Substitutions in a helical minibinder against an Algoriphagus lipocalin-like protein

The surface covered by the binder was a patchwork of helices, strands and loops, with nonpolar side chains lying among charged and polar ones. It belonged to a lipocalin-like domain-containing protein from Algoriphagus, and the binder was a 74-residue minibinder with three helices. All structures and binding outcomes described here were predicted by computation, not measured.

Target sequence: MRFLFLLILLIDPSALLGKWTLTFAEANFNLVNSAAFKSTPKDQQDEILEVNELYLNNAYYEFKKDTVYWTDVNAKEKEVVFKKGKWMIIGDTLRIFDYDKIYTYNYLIKLNGREDELQTRMIFPNGDIARSKETYKKE

Starting binder: RERRRERLRARADSMKRALKKHKDTSSPLYNAILFLLEKAFEDIDDDDDDDDDLDDAFDLLAFVYRLLRRLMNR

Here is the predicted structure of the unmutated complex.
């Protein structure tokens, strides 16, 4: 038998219970420093920044036993949207079913219970995993 | 490498099609997403066989995907 443990088998779903507030969004940080963003027309830059700030200032996940509550942004109306869904852990993947859209989001997660830190990496519909991380701190 | 390029182009094409369903040429956000998508296509189509260009395109598409969802999330 191979000695390879799937470290993801150590993720206890009960460790996610509670509210987690965004502390760092690597993708947003990298974008604003990128050549692509810097070459973007100013009015478009400002629009991206406005949507980013609305997200960054309001982003959280709150996990309850069967239900997760989180925030997103309606970029057209410039409003915070309060979302509700179901969640489950499959290995090291957090799966969230969005009640409003009948859609499923998948995230590769790393949970450091000793530091009350949650890291997520988006998993695209085709299975590719984002290189950038979002970091959350437990309240 | 060619397979990775094909996958990235397919993803960018899919996002461009989704963006066109929500066409609003008077919206700075719509135009921003389109601009960033075109930048990603430039990195994908670069012939210099540099994995860094494909990494840059991958990362840019990851961000644009999030932004596109927020546009469609009304």
């Amino acid at each position: 038998m191979r000695f390879l443990f799937l470290l993801i088998l150590l993720i206890d779903p009960s460790a996610l219970l509670g509210k987690w507030t965004l502390t760092f969004a690597e993708a947003n940080f990298n974008l604003v420093n990128s050549a692509a963003f810097k070459s973007t027309p100013k009015d478009q830059q400002d629009e991206i920044l406005e949507v980013n700030e609305l997200y960054l200032n309001n982003a959280y996940y709150e996990f309850k036993k069967d239900t997760v509550y989180w925030t997103d942004v309606n970029a057209k109306e410039k409003e915070v949207v309060f979302k509700k869904g179901k969640w489950m852990i499959i290995g090291d993947t957090l799966r969230i079913f969005d009640y409003d859209k009948i859609y499923t989001y998948n995230y590769l997660i790393k949970l450091n219970g000793r530091e009350d830190e949650l890291q997520t990496r988006m998993i695209f519909p085709n299975g590719d995993i984002a290189r950038s991380k979002e970091t959350y701190k437990k309240e | 490498r060619e397979r990775r390029r094909e996958r990235l182009r397919a993803r960018a094409d899919s996002m461009k099609r989704a963006l066109k369903k929500h066409k609003d040429t008077s919206s700075p956000l719509y135009n921003a997403i389109l601009f960033l998508l075109e930048k990603a296509f430039e990195d994908i189509d670069d012939d210099d066989d540099d994995d860094d260009d494909l990494d840059d395109a991958f990362d840019l598409l990851a961000f644009v995907y999030r932004l596109l969802r927020r546009l469609m999330n009304r």

Each design was made from, and compared with, the parent sequence, meaning the best binder up to that point. Substitutions always refer to the binder and were made in groups, so no outcome can be assigned to one alone.

The first design was R11Q+L29W+D55Y+D59S. Binder R11 had formed a salt bridge with target D128, D55 and D59 had paired with target R131, and L29 had rested on target E47 and A75. In this binder, the substitutions sharply reduced predicted binding. No reliable bound arrangement emerged, possibly because so much charge pairing was removed at once.

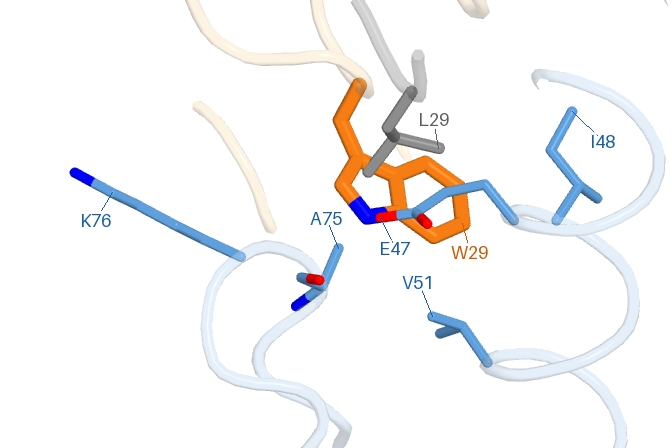
L29W near target E47, I48, V51 and A75, with the old side chain gray, the new one orange and target residues blue. The close-ups each come from a single predicted structure, whose polar contacts are dashed; the text counts only contacts that most of the models share.

R7Q+N31Y+F35I+F58Y altered each helix. Binder R7 had paired with target D128, N31 had touched target Q44, F35 had covered target S39 to P41, and F58 had lain against target F124 and D128 to R131. These changes greatly weakened predicted binding to the target. The model could not place the binder with confidence, leaving the cause unresolved.

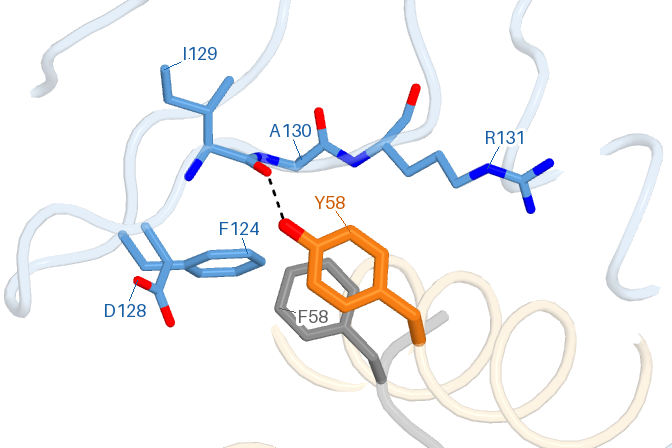
F58Y beside target F124 and D128 to R131.

In R11H+L60D+F63V+M72A, the most connected residue replaced was F63, which had spanned target A27, N28, L31, I48 and N52. Binder L60 had touched target A36, and M72 had no lasting partner. The predicted result was a setback. H11 exchanged the salt bridge for a hydrogen bond to target N126, D60 lost its contact, and V63 reached only target A27 and L31. Valine was probably too short to bridge this patch.

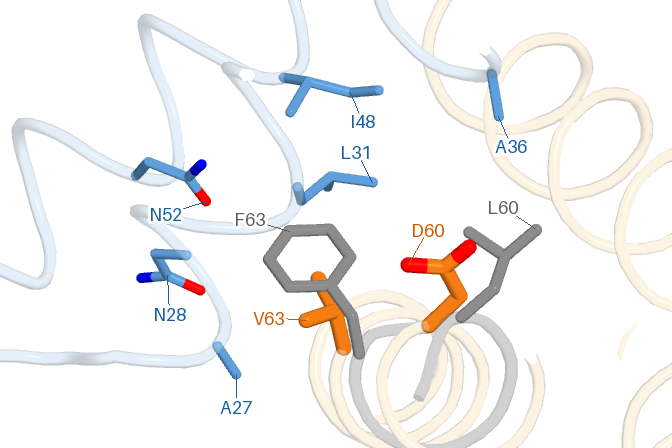
F63V and L60D with target A27, N28, L31, A36, I48 and N52.

R11Q+D59Y+F63L+R69L again replaced the phenylalanine and the partners of target D128 and R131, along with R69, which had leaned on target Y105. With these substitutions, contact with the target was expected to weaken. Y59 hydrogen-bonded to target N30, but both salt bridges were gone, and L63 kept only target A27 and L31. Nonpolar character alone seemed insufficient at position 63.

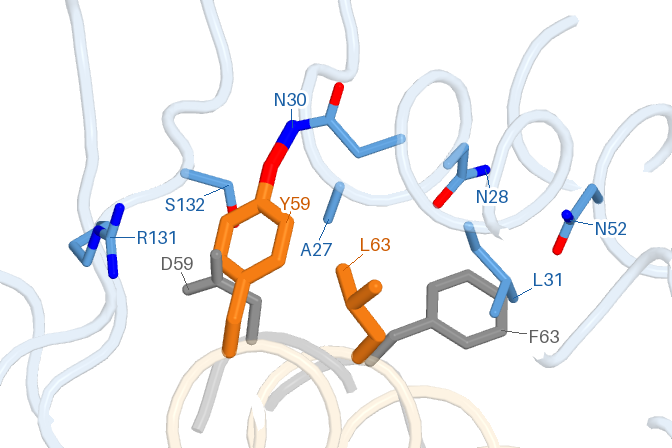
F63L and D59Y near target A27, L31, N30 and R131.

The next design was L29F+N31D+Y65S+R66E. Binder L29 and N31 had faced target E47 and Q44, Y65 had hydrogen-bonded to target Y103 while covering M122, F124 and P125, and R66 had touched target M122. This variant was predicted to bind much less tightly than the parent sequence. The binder shifted, and although F29 gained target I48 and V51, D31 made no lasting contact and S65 retained only target F124. Losing the tyrosine's ring and reach may have outweighed the gain.

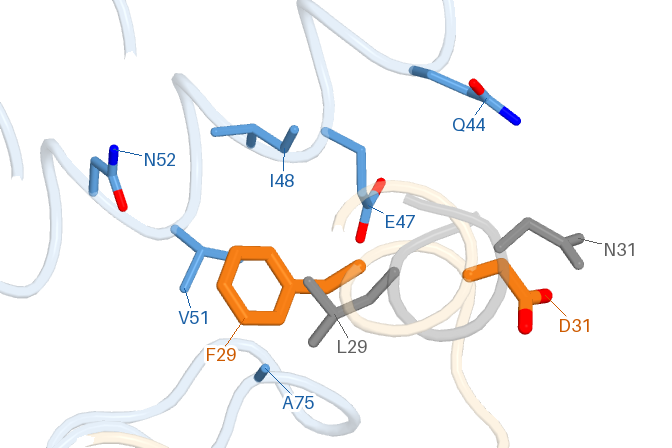
L29F and N31D near target Q44, E47, I48 and V51.

L36S+D59S+A62F+N73Y replaced residues that had met target A36, R131 and F124, respectively, and a loop asparagine that had grazed target N74 and K101. In this binder, the combination cut predicted binding severely. No dependable complex was obtained, so crowding by the added rings remained only a conjecture.

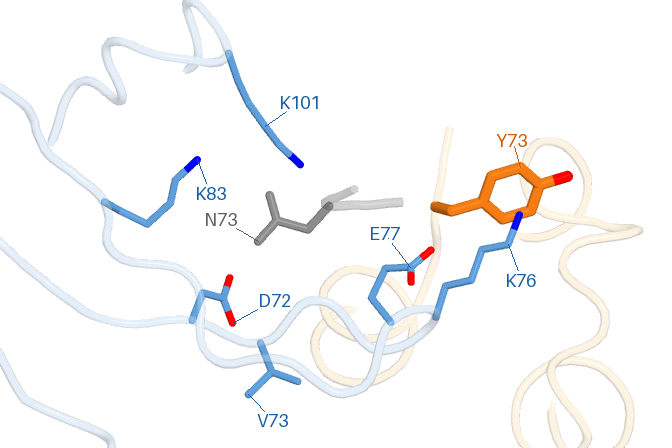
N73Y near target D72, V73 and K101, with the variant laid onto the earlier design's pose.

P28M+L29I+F63I+N73I placed aliphatic side chains at two positions facing target E47, at the phenylalanine spanning target A27 to N52, and at the loosely engaged asparagine. The set markedly weakened modelled binding. M28, I29 and I73 all found additional partners, but I63 missed target I48 and N52, and binder D59 no longer lay against target R131. As with valine and leucine, the shorter reach at position 63 was a plausible cost.

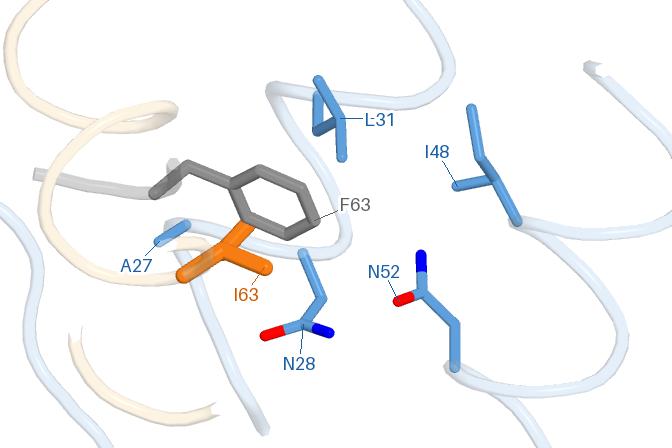
F63I among target A27, N28, L31, I48 and N52.

F35S+D55Q+F58V+Y65W exchanged the aromatic residues lying on target S39 to P41, D128 to R131, and Y103, together with an aspartate paired with target R131. The prediction amounted to a large setback. S35 hydrogen-bonded to target Q44 instead, V58 touched only target F124, and W65 lacked the bond to target Y103. Neither binder 55 nor 59 kept its salt bridge, so the loop around target R131 was probably poorly held.

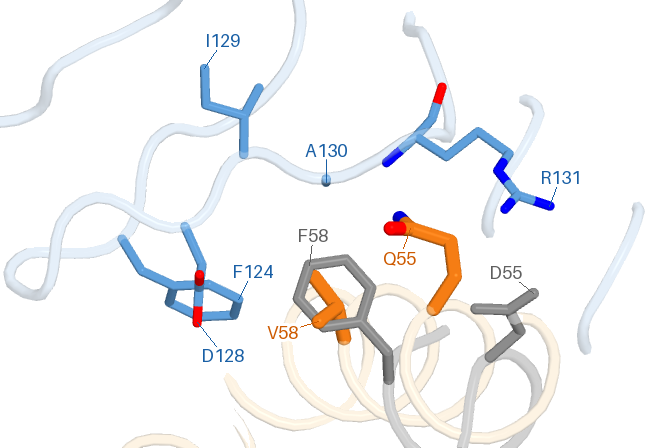
F58V and D55Q beside target F124 and D128 to R131.

R11V+D55N+F58N+M72E removed the salt bridges from R11 to target D128 and from D55 to target R131, the ring lying along that loop, and an unengaged methionine. When these were applied, contact with the target was expected to strengthen. N58 hydrogen-bonded to the backbone of target I129 and R131, V11 kept target F124, N55 stayed against target R131, and E72 grazed target K101. Binder R7 also gained hydrogen bonds with target N126. A small amide apparently suited the exposed backbone of this loop, and the design became the parent sequence.

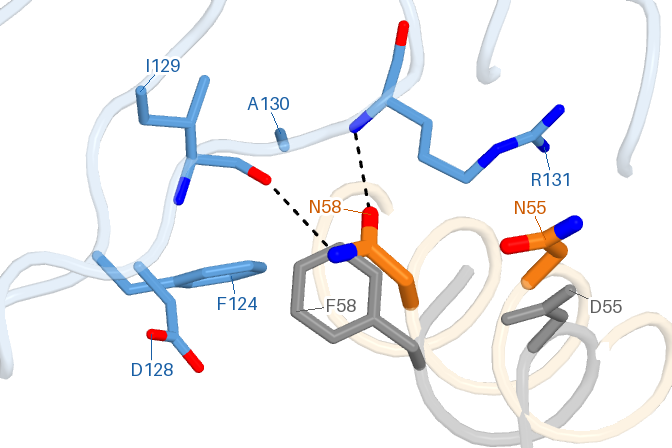
F58N and D55N beside target F124 and D128 to R131.

F63H+R69K+L71G+N73L followed. In the new parent sequence, F63 retained its patch, R69 touched target K101 and Y105, L71 grazed target A75, and N73 hydrogen-bonded to target D72, V73, N74 and K101. The variant was predicted to bind far less tightly. H63 met only target N28 and L31, L73 disengaged, and binder R70 lost its salt bridge to target D72. Leucine cannot make side-chain hydrogen bonds, which may have loosened this end of the binder.

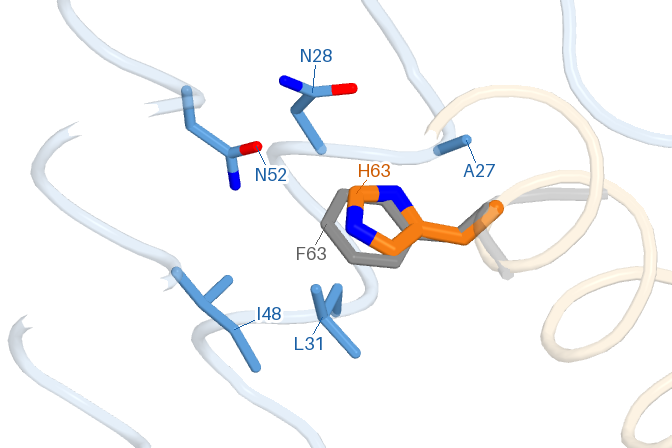
F63H among target A27, N28, L31, I48 and N52.

In L61M+A62S+Y65R+L67I, binder L61 and A62 had rested on target F124, Y65 had bonded to target Y103, and L67 had touched target V51. Here the substitutions strongly reduced predicted binding. M61 and S62 kept their partner, but I67 lost contact. R65 covered target M122, F124 and P125 without bonding to Y103, a loss shared with serine and tryptophan that suggested a role for the tyrosine hydroxyl.

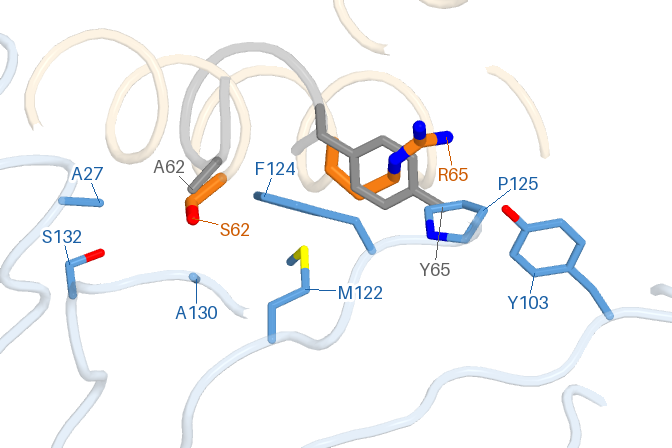
Y65R and A62S near target Y103, M122, F124 and P125.

R7K+N55D+N58W+L60F changed the residues holding target N126 and D128, R131, the I129 and R131 backbone, and A36, respectively. Together they greatly weakened computed binding. D55 regained its salt bridge and F60 added target L31, but K7 only brushed its partners, and W58 lay on target F124 and D128 without the backbone bonds. The hydrogen bonds to this loop appeared to matter more than added bulk or charge.

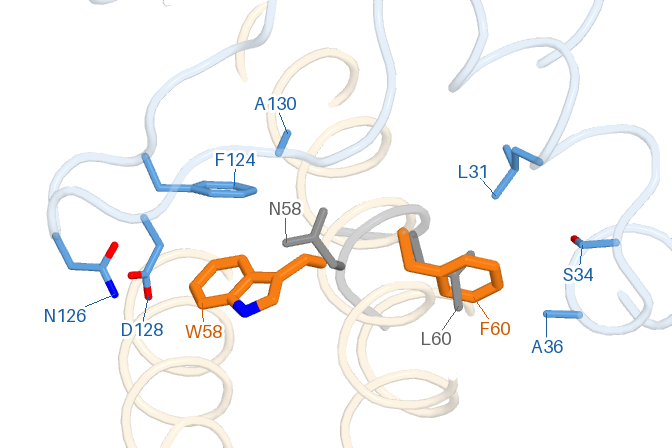
N58W and L60F near target F124, D128, L31 and A36.

R4D+A32D+A62F+R69L replaced an arginine grazing target R131, an alanine against target Q44 and I48, another against target F124, and the arginine on target Y105. The predicted outcome was a major setback. D4 made no lasting contact, L69 kept the old ones, and F62 spread onto target A27, M122, A130 and S132. D32 hydrogen-bonded to target Q44 but sat near target E47. Repulsion there, or wedging by the new ring, could explain the loss.

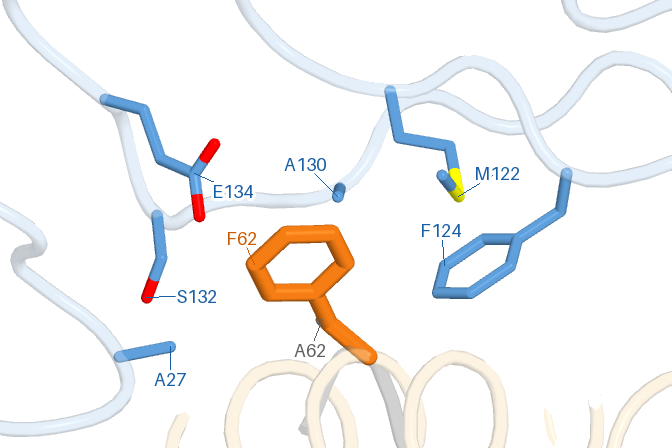
A62F among target A27, M122, F124, A130 and S132.

In P28V+N31K+L67Q+R70F, binder P28 had touched target E47, N31 target Q44, and L67 target V51, while R70 had lain on target Y55 and V73 and paired with D72. With this set, contact with the target was predicted to strengthen. V28 added target D43 and Q44, K31 barely met Q44, Q67 hydrogen-bonded to target N52, and F70 covered target V51, Y55, D72 and V73. Binder R69 took over the salt bridge to target D72, and R66 bonded to target N28. The ring probably suited this largely nonpolar patch while the charge pairing survived. This design became the parent sequence.

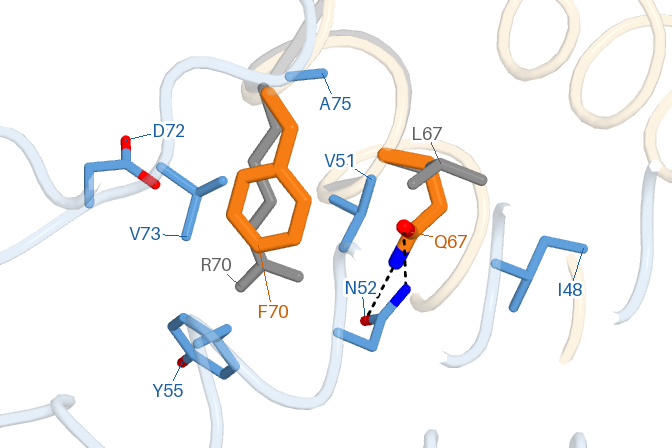
R70F and L67Q near target V51, N52, Y55, D72 and V73.

V28L+K31E+R69F+N73P altered two residues near target Q44, the arginine now paired with target D72, and the asparagine bonded to target D72, V73 and K101. This variant was expected to bind much less tightly than its parent. L28 and E31 changed little, F69 lay on target Y105 and M122, and P73 merely touched target K101. Both polar links to target D72 were lost, a likely cause, and binder R7 also lost its bonds to target N126.

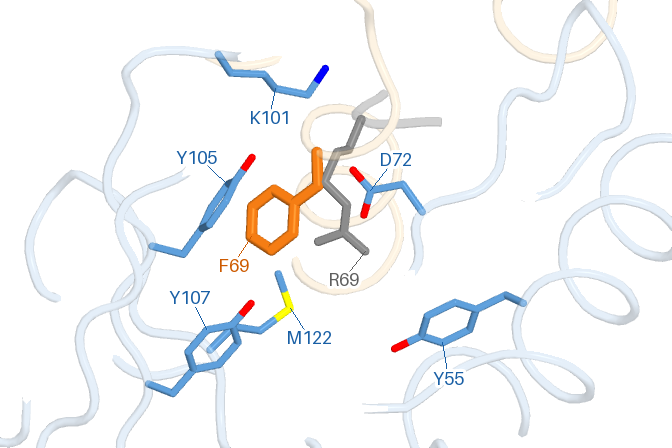
R69F near target D72, K101, Y105 and M122.

A32V+R66Y+F70E+L71E replaced the alanine on target Q44 and I48, the arginine linked to target N28 and E134, the ring on target V51 and Y55, and a leucine grazing target A75. In this binder, the changes lowered predicted binding substantially. V32 kept its contacts and E71 engaged little, while Y66 touched target E134 without a salt bridge. E70 left the nonpolar patch and lay near target D72, where like charges probably repelled.

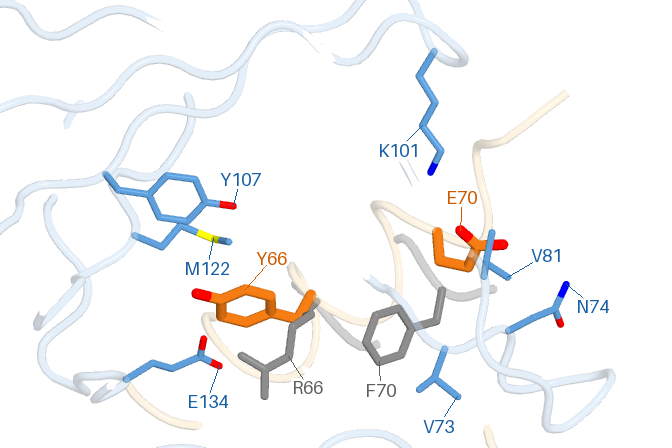
F70E and R66Y near target V73, N74, M122 and E134, with the old binder laid onto the new pose.

The best design therefore carried R11V+D55N+F58N+M72E and P28V+N31K+L67Q+R70F. It was predicted to bind far better than the starting binder, with a confidently modelled interface.

Final binder: RERRRERLRAVADSMKRALKKHKDTSSVLYKAILFLLEKAFEDIDDDDDDDDDLNDANDLLAFVYRQLRFLENR

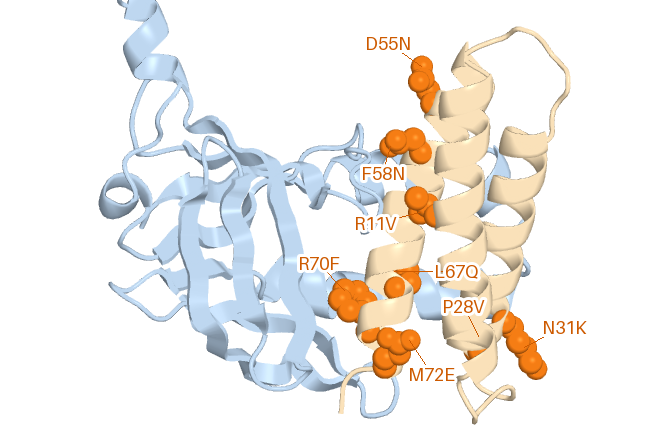
The final complex, with the target pale blue, the binder pale orange and side chains that differ from the start as orange spheres.

Within the limits of grouped substitutions, the predictions favored an interface carried mainly by the binder's third helix. They favored phenylalanine at 63 to reach from target A27 and L31 to I48 and N52, tyrosine at 65 to bond to target Y103, and phenylalanine at 70 over target V51, Y55 and V73. Around these rings they favored well-placed polar groups: R7 and N58 on the target loop from N126 to R131, D59 opposite target R131, R66 opposite target E134, Q67 beside target N52, and R69 and N73 at target D72. Nonpolar V11, L61 and A62 lay against target F124, while V28, A32 and F35 covered the target from S39 to I48.

The predictions disfavored designs with smaller residues at binder position 63, a replacement for tyrosine at 65, bulk at 62, a large ring in place of N58, or acidic side chains at 32 and 70, close to target E47 and D72. Additional contacts alone did not ensure better predicted binding.